Interviewer: The target is the DUF721 domain-containing protein from Anaplasma ovis: MYLLAKRRGCRNIRSVVESFVLQKCEAWRLSRTEIRIMLNWRDIVGVRIAELARPDRVVFSKDNSGTLHLRVANGGHAMFIQYAIPGIIEKISVYFGFKAISSVKIQQ

The starting nanobody, numbered sequentially like the target, is: QVQLQESGGGLVAAGGSLRLSCAASGNISSIKVMGWYRQAPGKERELVASILDVGFPWYADSVKGRFTISRDNAKNTVYLAMASLKPEDTAVYYCAALVTGNFANAFDDPSGWDYWGQGTQVTVSS

Modelled complex:
Amino acid sequence: MYLLAKRRGCRNIRSVVESFVLQKCEAWRLSRTEIRIMLNWRDIVGVRIAELARPDRVVFSKDNSGTLHLRVANGGHAMFIQYAIPGIIEKISVYFGFKAISSVKIQQ
Amino acid sequence: QVQLQESGGGLVAAGGSLRLSCAASGNISSIKVMGWYRQAPGKERELVASILDVGFPWYADSVKGRFTISRDNAKNTVYLAMASLKPEDTAVYYCAALVTGNFANAFDDPSGWDYWGQGTQVTVSS
């Protein structure tokens, strides 16, 4: 790998390799974010919210903002979780130290 | 500012019924969630029922099927109808309201509620 030269071909090859590596590291970090939410759900949101809803998946957009999909048992639980969404996002942000999840979608 | 005032407590025989009331005053249109807590001697406060401003209720397992939470928007009052009362239900019952706070925190921890009433004693004799 030629990484210090200003030659057109070598710079392009290095840039492609660096982009690929960064892309893989970001994909891995996003996958770990989903897994950490799933494994630590009760600790993140508390026992009452964890009993009403469970995480199904996290979908990351092109800008790496995360949408958490929650599964709930019934419509009454869905309404309580709807009211809790801003707090759930905040609790996840506190857990990670940054805003890992920007939106929540509720599934039944 | 919101003020909450409970009423309807008292002494009742086991198997009996009571209806608690929580009258809200002040900026009541901003109340999103109401809850009933109870605190028995020597125990921590526990959430027994909650109701959203749109009317959906939640109940703790210990009171499910015996207690009913409801609200009367015209009177700005939330009720807790308690039936089949047991000595274990003996406690001071508190009304709580959430206006601007984080509901996930309030649902998880008593310190998350914005306003509290002063409490009403319920005593169930055997």

The structures and binding effects discussed here are model predictions, not experimental findings.

Is a gain, a loss or no change predicted from Phe103Glu?

Designer: A loss. In the starting design, our incumbent, this CDR3 ring lies against the target's Phe80, Tyr83 and Ala84. With glutamate, the binder cannot be placed reliably. A charge probably suits this largely hydrophobic helical face poorly.

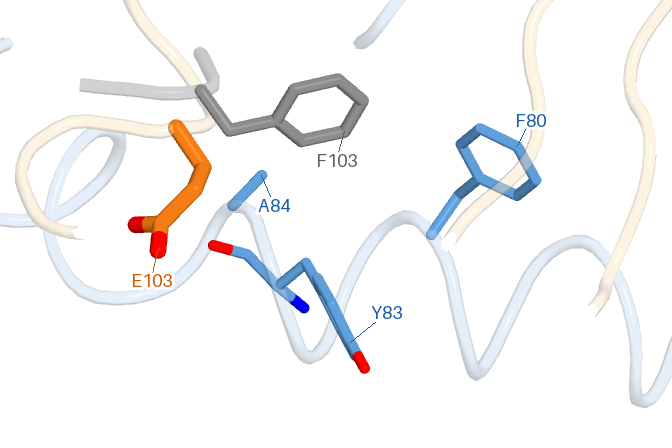
Phe103Glu is overlaid on the earlier pose near target Phe80, Tyr83 and Ala84, with the old side chain gray, the new one orange and the target blue. Here and below, any dashes link polar atoms that lie close in one sampled model; a bond that most other predictions lack is treated as absent in the text.

Interviewer: Tighter or looser predicted binding after Pro57Lys?

Designer: Neither, really. Proline and lysine both only graze the target's Phe80 from CDR2, which may explain the tolerance. The binder's Val54 picks up contact with target Met79, but the incumbent stays.

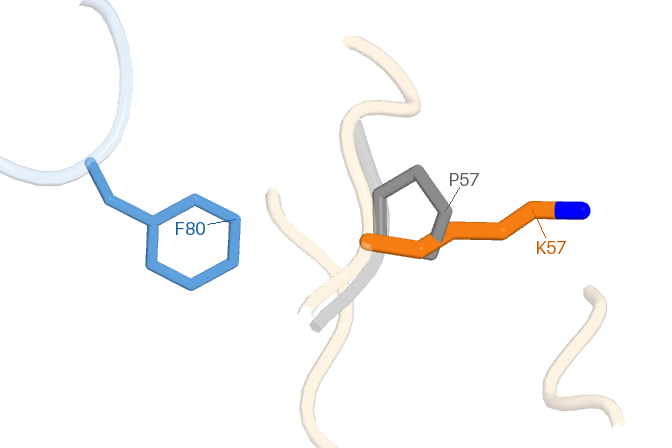
Pro57Lys is shown beside target Phe80.

Interviewer: Characterise the predicted effect of Ser50Gly/Phe107Leu.

Designer: Unfavourable: binding suffers, and the pose becomes uncertain. The binder's Ser50, in CDR2, touches target Phe80. Its Phe107, in CDR3, rests against target Arg48, Ile49 and Leu52, with a backbone hydrogen bond to Arg48. Both replacements remove contact surface, so either could be responsible.

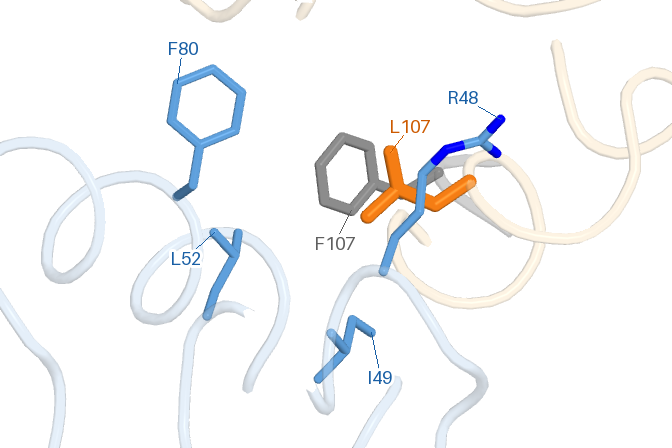
Phe107Leu is overlaid on the earlier pose near target Arg48, Ile49, Leu52 and Phe80.

Interviewer: Claim: Trp58Tyr/Ala106Val is a better predicted binder than the incumbent. Agree or disagree?

Designer: Disagree; it fares worse, with no dependable pose. The CDR2 tryptophan spans the target's Arg48, Leu52 and Phe80, and a smaller ring may cover them less well. The binder's Ala106 has no consistent target contact, but valine could still disturb CDR3.

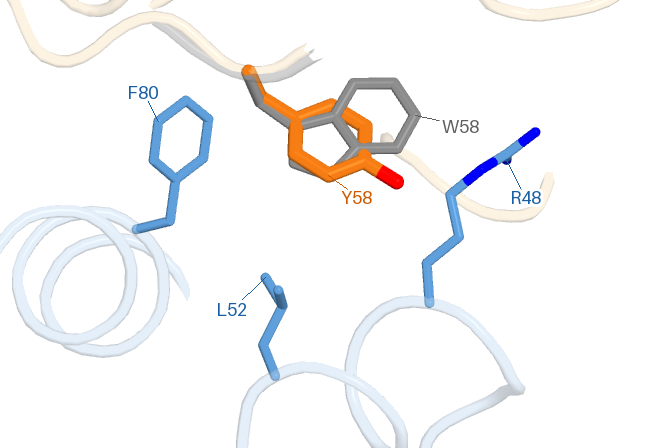
Trp58Tyr is overlaid on the earlier pose near target Arg48, Leu52 and Phe80.

Interviewer: Is Phe103Arg expected to impair binding?

Designer: Yes, binding is impaired. The ring's contacts with target Phe80, Tyr83 and Ala84 give way to an unresolved arrangement. Both charges now fare worse here, suggesting that the patch prefers a nonpolar partner.

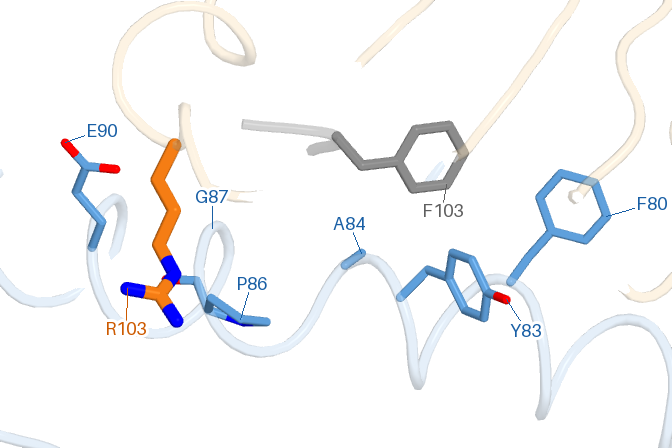
Phe103Arg is overlaid on the earlier pose near target Phe80, Tyr83, Ala84 and Glu90.

Interviewer: Gain, loss or no change from Asn102Leu?

Designer: A predicted loss. This CDR3 asparagine hydrogen-bonds to the target's Glu90. Leucine is similar in size but cannot make that bond, which may be why no reliable pose emerges.

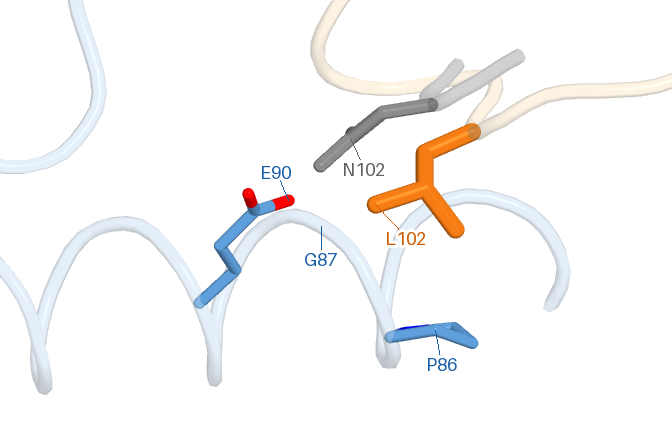
Asn102Leu is shown with target Pro86, Gly87 and Glu90.

Interviewer: Should we expect tighter or looser binding after Phe56Tyr/Asn102Lys?

Designer: Looser, with the binder's placement in doubt. Its Phe56, in CDR2, nestles against target Gly76, Met79 and Phe80, where an added hydroxyl may be awkward. Lysine could in principle pair with target Glu90, but it is much longer than the asparagine bonded there. The two effects cannot be separated.

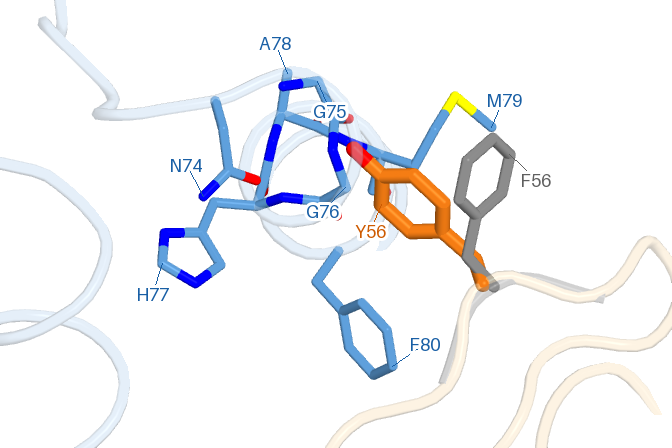
Phe56Tyr is overlaid on the earlier pose near target Gly76, Met79 and Phe80.

Interviewer: How would you characterise the modelled effect of Asp53Trp/Asn105Ser?

Designer: Unfavourable, and no clear pose remains. The binder's Asp53, in CDR2, touches and hydrogen-bonds to target Tyr83, while its Asn105, in CDR3, bonds to target Lys91. Tryptophan may be too bulky, serine too short, or both.

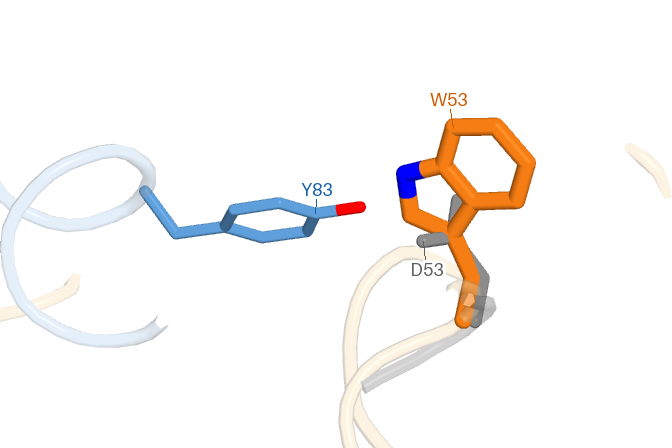
Asp53Trp is overlaid on the earlier pose beside target Tyr83.

Interviewer: Suppose I claim that Val33Ala/Asn102Asp beats the incumbent. Do you agree?

Designer: I agree: it is predicted to bind far better and becomes the incumbent. Shortening the CDR1 valine gives up steady contact with target Tyr83. The binder's residue 102 trades its hydrogen bond to target Glu90 for one to the backbone of Gly87, and its Phe107 now reaches target Phe80. The loops may be settling into a better fit, but neither replacement can take the credit alone.

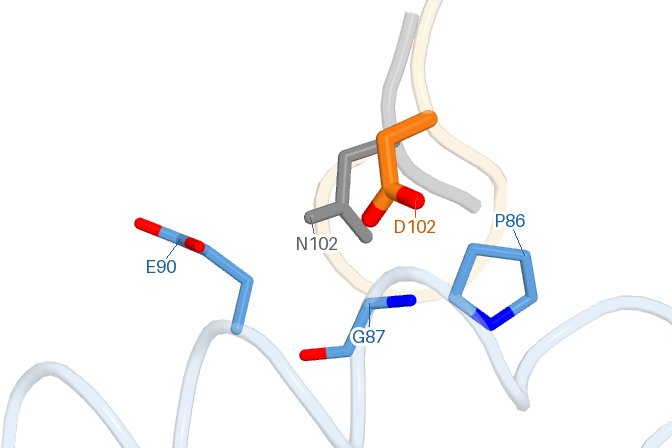
Asn102Asp is shown with target Pro86, Gly87 and Glu90.

Interviewer: Does Asp102Gln impair predicted binding?

Designer: Yes, severely. Glutamine leans against the target's Pro86 and Gly87 but loses aspartate's hydrogen bond to the Gly87 backbone. It is longer and uncharged, so either reach or charge could matter.

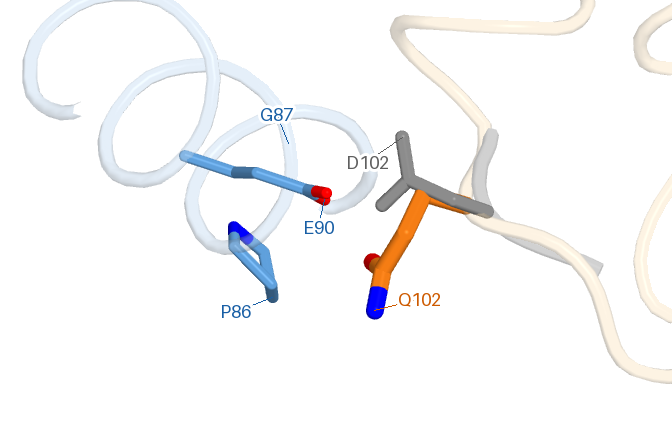
Asp102Gln is shown with target Pro86, Gly87 and Glu90.

Interviewer: Do the predictions give a gain, a loss or no change for Phe103Ala?

Designer: A large loss, with no trustworthy pose. Alanine removes the ring that covers target Phe80, Tyr83 and Ala84 without adding charge. Being nonpolar is apparently not enough, and this position seems to need the ring's broad surface too.

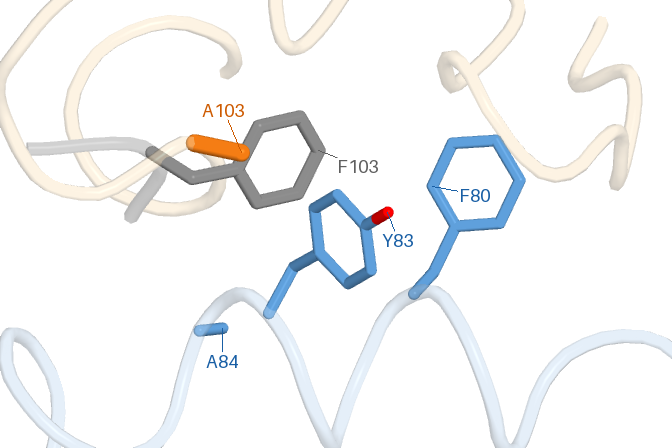
Phe103Ala is overlaid on the earlier pose near target Phe80, Tyr83 and Ala84.

Interviewer: Tighter or looser after Phe107Leu/Asp108Glu?

Designer: Looser, by prediction. Leucine keeps the backbone hydrogen bond to target Arg48 but loses the ring's packing against Arg48, Leu52 and Phe80. Next door in CDR3, the incumbent's Asp108 forms a salt bridge with target Lys91. Glutamate instead touches target Gly46, Arg48 and Ile49 and bonds to the backbone of Val47, Arg48 and Ile49. Those new bonds may not repay the lost packing and salt bridge, though neither replacement is isolated.

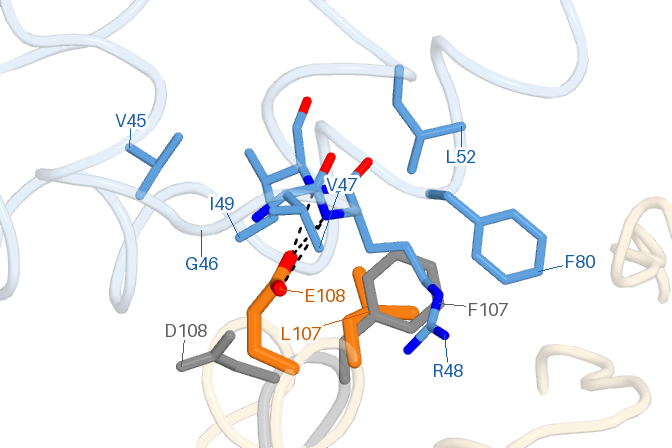
Phe107Leu/Asp108Glu is shown with target Gly46, Val47, Arg48, Ile49, Leu52 and Phe80.

Interviewer: Characterise the computed effect of Asp108Asn.

Designer: Favourable: binding improves, and this is the new incumbent. The salt bridge to target Lys91 goes, while asparagine hydrogen-bonds to the backbone of target Val45 and sits against Gly46 and Ile49. An amide can donate a hydrogen bond to a backbone carbonyl, which charged aspartate cannot. That snug, neutral contact is plausibly worth more than the ion pair.

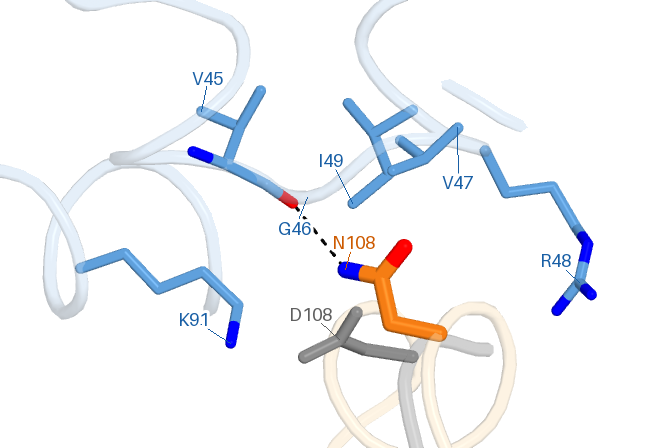
Asp108Asn is shown with target Val45, Gly46, Ile49 and Lys91.

Interviewer: Claim: Leu52Val, in the binder's CDR2, improves on the incumbent. Agree or disagree?

Designer: Disagree; it is predicted to bind far worse. Valine still touches target Met79, Phe80 and Tyr83, as leucine does, but the binder's neighbouring Asp53 loses both its hydrogen bond and its packing with Tyr83. The shorter, differently branched side chain may shift the loop.

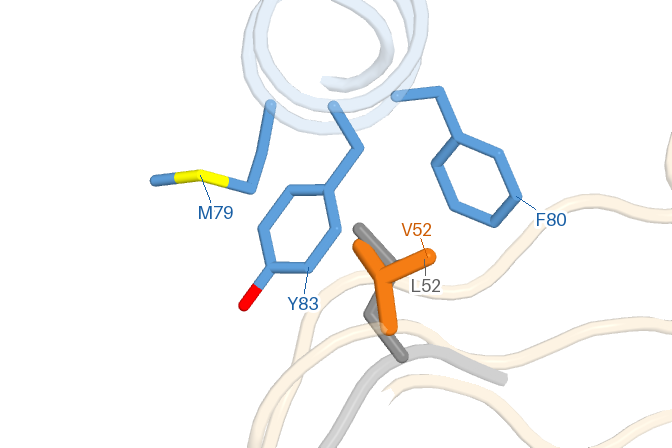
Leu52Val is shown with target Met79, Phe80 and Tyr83.

Interviewer: Does Phe107Gln impair binding in the predictions?

Designer: Yes, greatly, and the pose is no longer convincing. The incumbent's ring joins target Arg48 and Leu52 on one helix to Phe80 on another. Flexible, polar glutamine is probably a poor substitute on that surface, even though its backbone could still bond to Arg48.

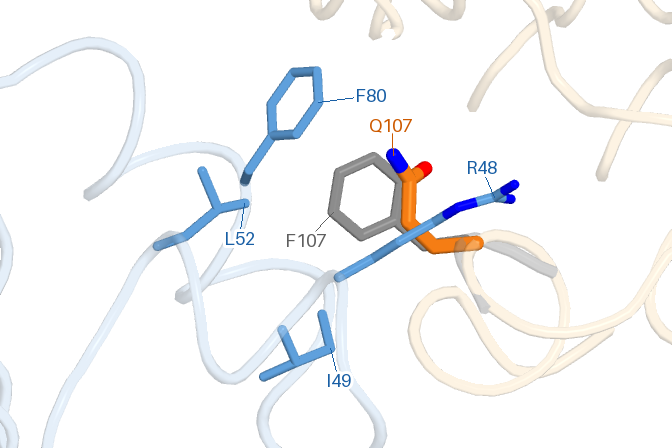
Phe107Gln is shown with target Arg48, Ile49, Leu52 and Phe80.

Interviewer: Gain, loss or no change from Asn108Leu?

Designer: A large predicted loss, leaving the binder without a definite placement. Leucine might offer target Gly46 and Ile49 a hydrophobic surface, but it cannot replace asparagine's hydrogen bond to the Val45 backbone. That bond appears to matter.

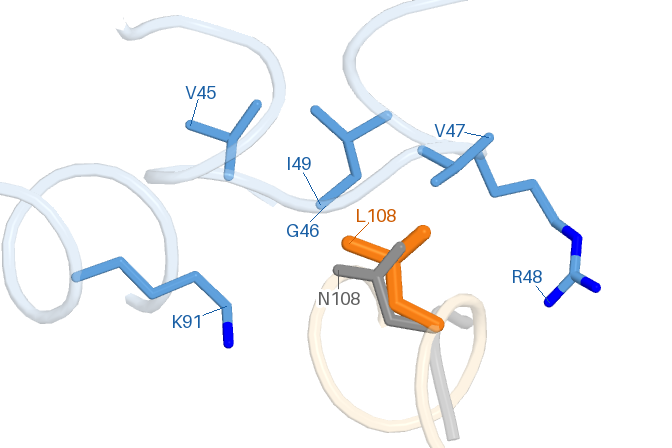
Asn108Leu is overlaid on the earlier pose near target Val45, Gly46 and Ile49.

Interviewer: Is modelled binding tighter or looser after the binder replacement Leu52Ile?

Designer: Looser, though the drop is smaller than with valine. Isoleucine meets the same target residues as leucine, Met79, Phe80 and Tyr83, so the contacts do not explain it. Both isoleucine and valine branch next to the backbone, a shape that may fit less well here.

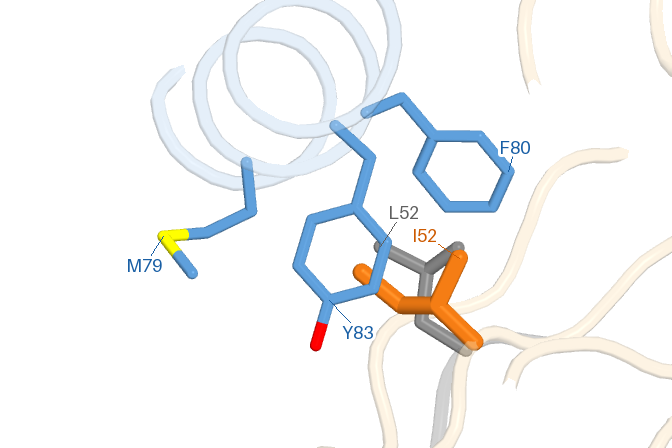
Leu52Ile is shown with target Met79, Phe80 and Tyr83.

Interviewer: Characterise the expected effect of Leu52Ala/Phe107Trp on binding.

Designer: Strongly unfavourable, with no settled pose. Alanine removes most of the side chain facing target Met79, Phe80 and Tyr83, while tryptophan enlarges the ring facing target Arg48, Leu52 and Phe80. A gap, crowding or both could be responsible, so this step cannot judge tryptophan alone.

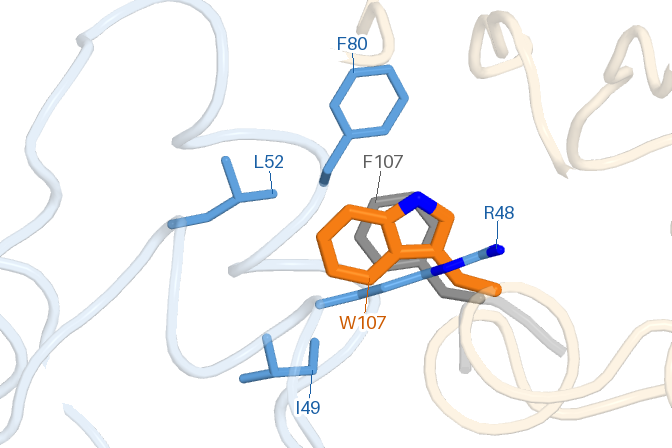
Phe107Trp is shown with target Arg48, Ile49, Leu52 and Phe80.

Interviewer: Would you agree that Asn108Tyr binds better than the incumbent?

Designer: No, it is predicted to bind far worse, and its pose is uncertain. Tyrosine can hydrogen-bond, but its hydroxyl sits at the end of a large ring. It probably cannot reproduce asparagine's close fit to target Val45, Gly46 and Ile49.

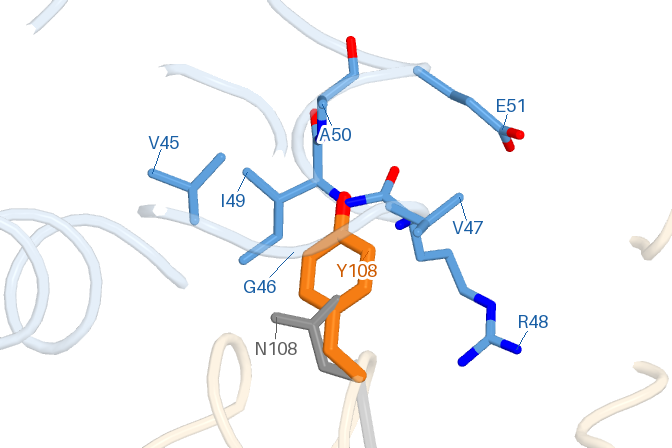
Asn108Tyr is overlaid on the earlier pose near target Val45, Gly46 and Ile49.

Interviewer: Which design is best overall?

Designer: The one carrying Val33Ala/Asn102Asp/Asp108Asn, which has a confidently modelled interface and is predicted to bind far better than the start: QVQLQESGGGLVAAGGSLRLSCAASGNISSIKAMGWYRQAPGKERELVASILDVGFPWYADSVKGRFTISRDNAKNTVYLAMASLKPEDTAVYYCAALVTGDFANAFNDPSGWDYWGQGTQVTVSS

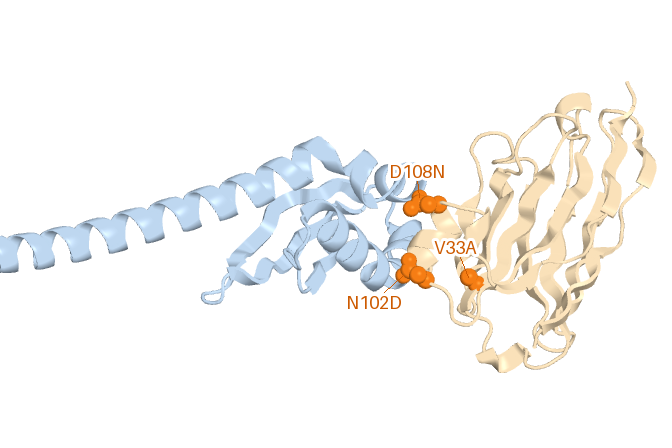
The final complex is shown with the target pale blue, the binder pale orange and the side chains changed by Val33Ala/Asn102Asp/Asp108Asn as orange spheres.

Interviewer: What does this target want from a binder?

Designer: The predictions favour close hydrophobic cover of the target's Met79, Phe80, Tyr83 and Ala84, extending across to its Arg48 and Leu52. On the binder, that means phenylalanine at 103 and 107, and leucine at 52 in preference to valine or isoleucine. The binder's Phe56 and Trp58 complete the cover, although they change only in paired replacements, so the evidence for them is weaker.

Around that core, the predictions favour short polar side chains that reach the target's backbone: binder Asp102, accompanied by Ala33, bonding to Gly87, and binder Asn108 bonding to Val45. The binder's Asp53 and Asn105 add hydrogen bonds to target Tyr83 and Lys91, while its position 57 tolerates lysine.

The changes to avoid on the binder are charge or a tiny side chain at 103, glutamine at 102 or 107, leucine at 102 or 108, and a bulky ring at 108.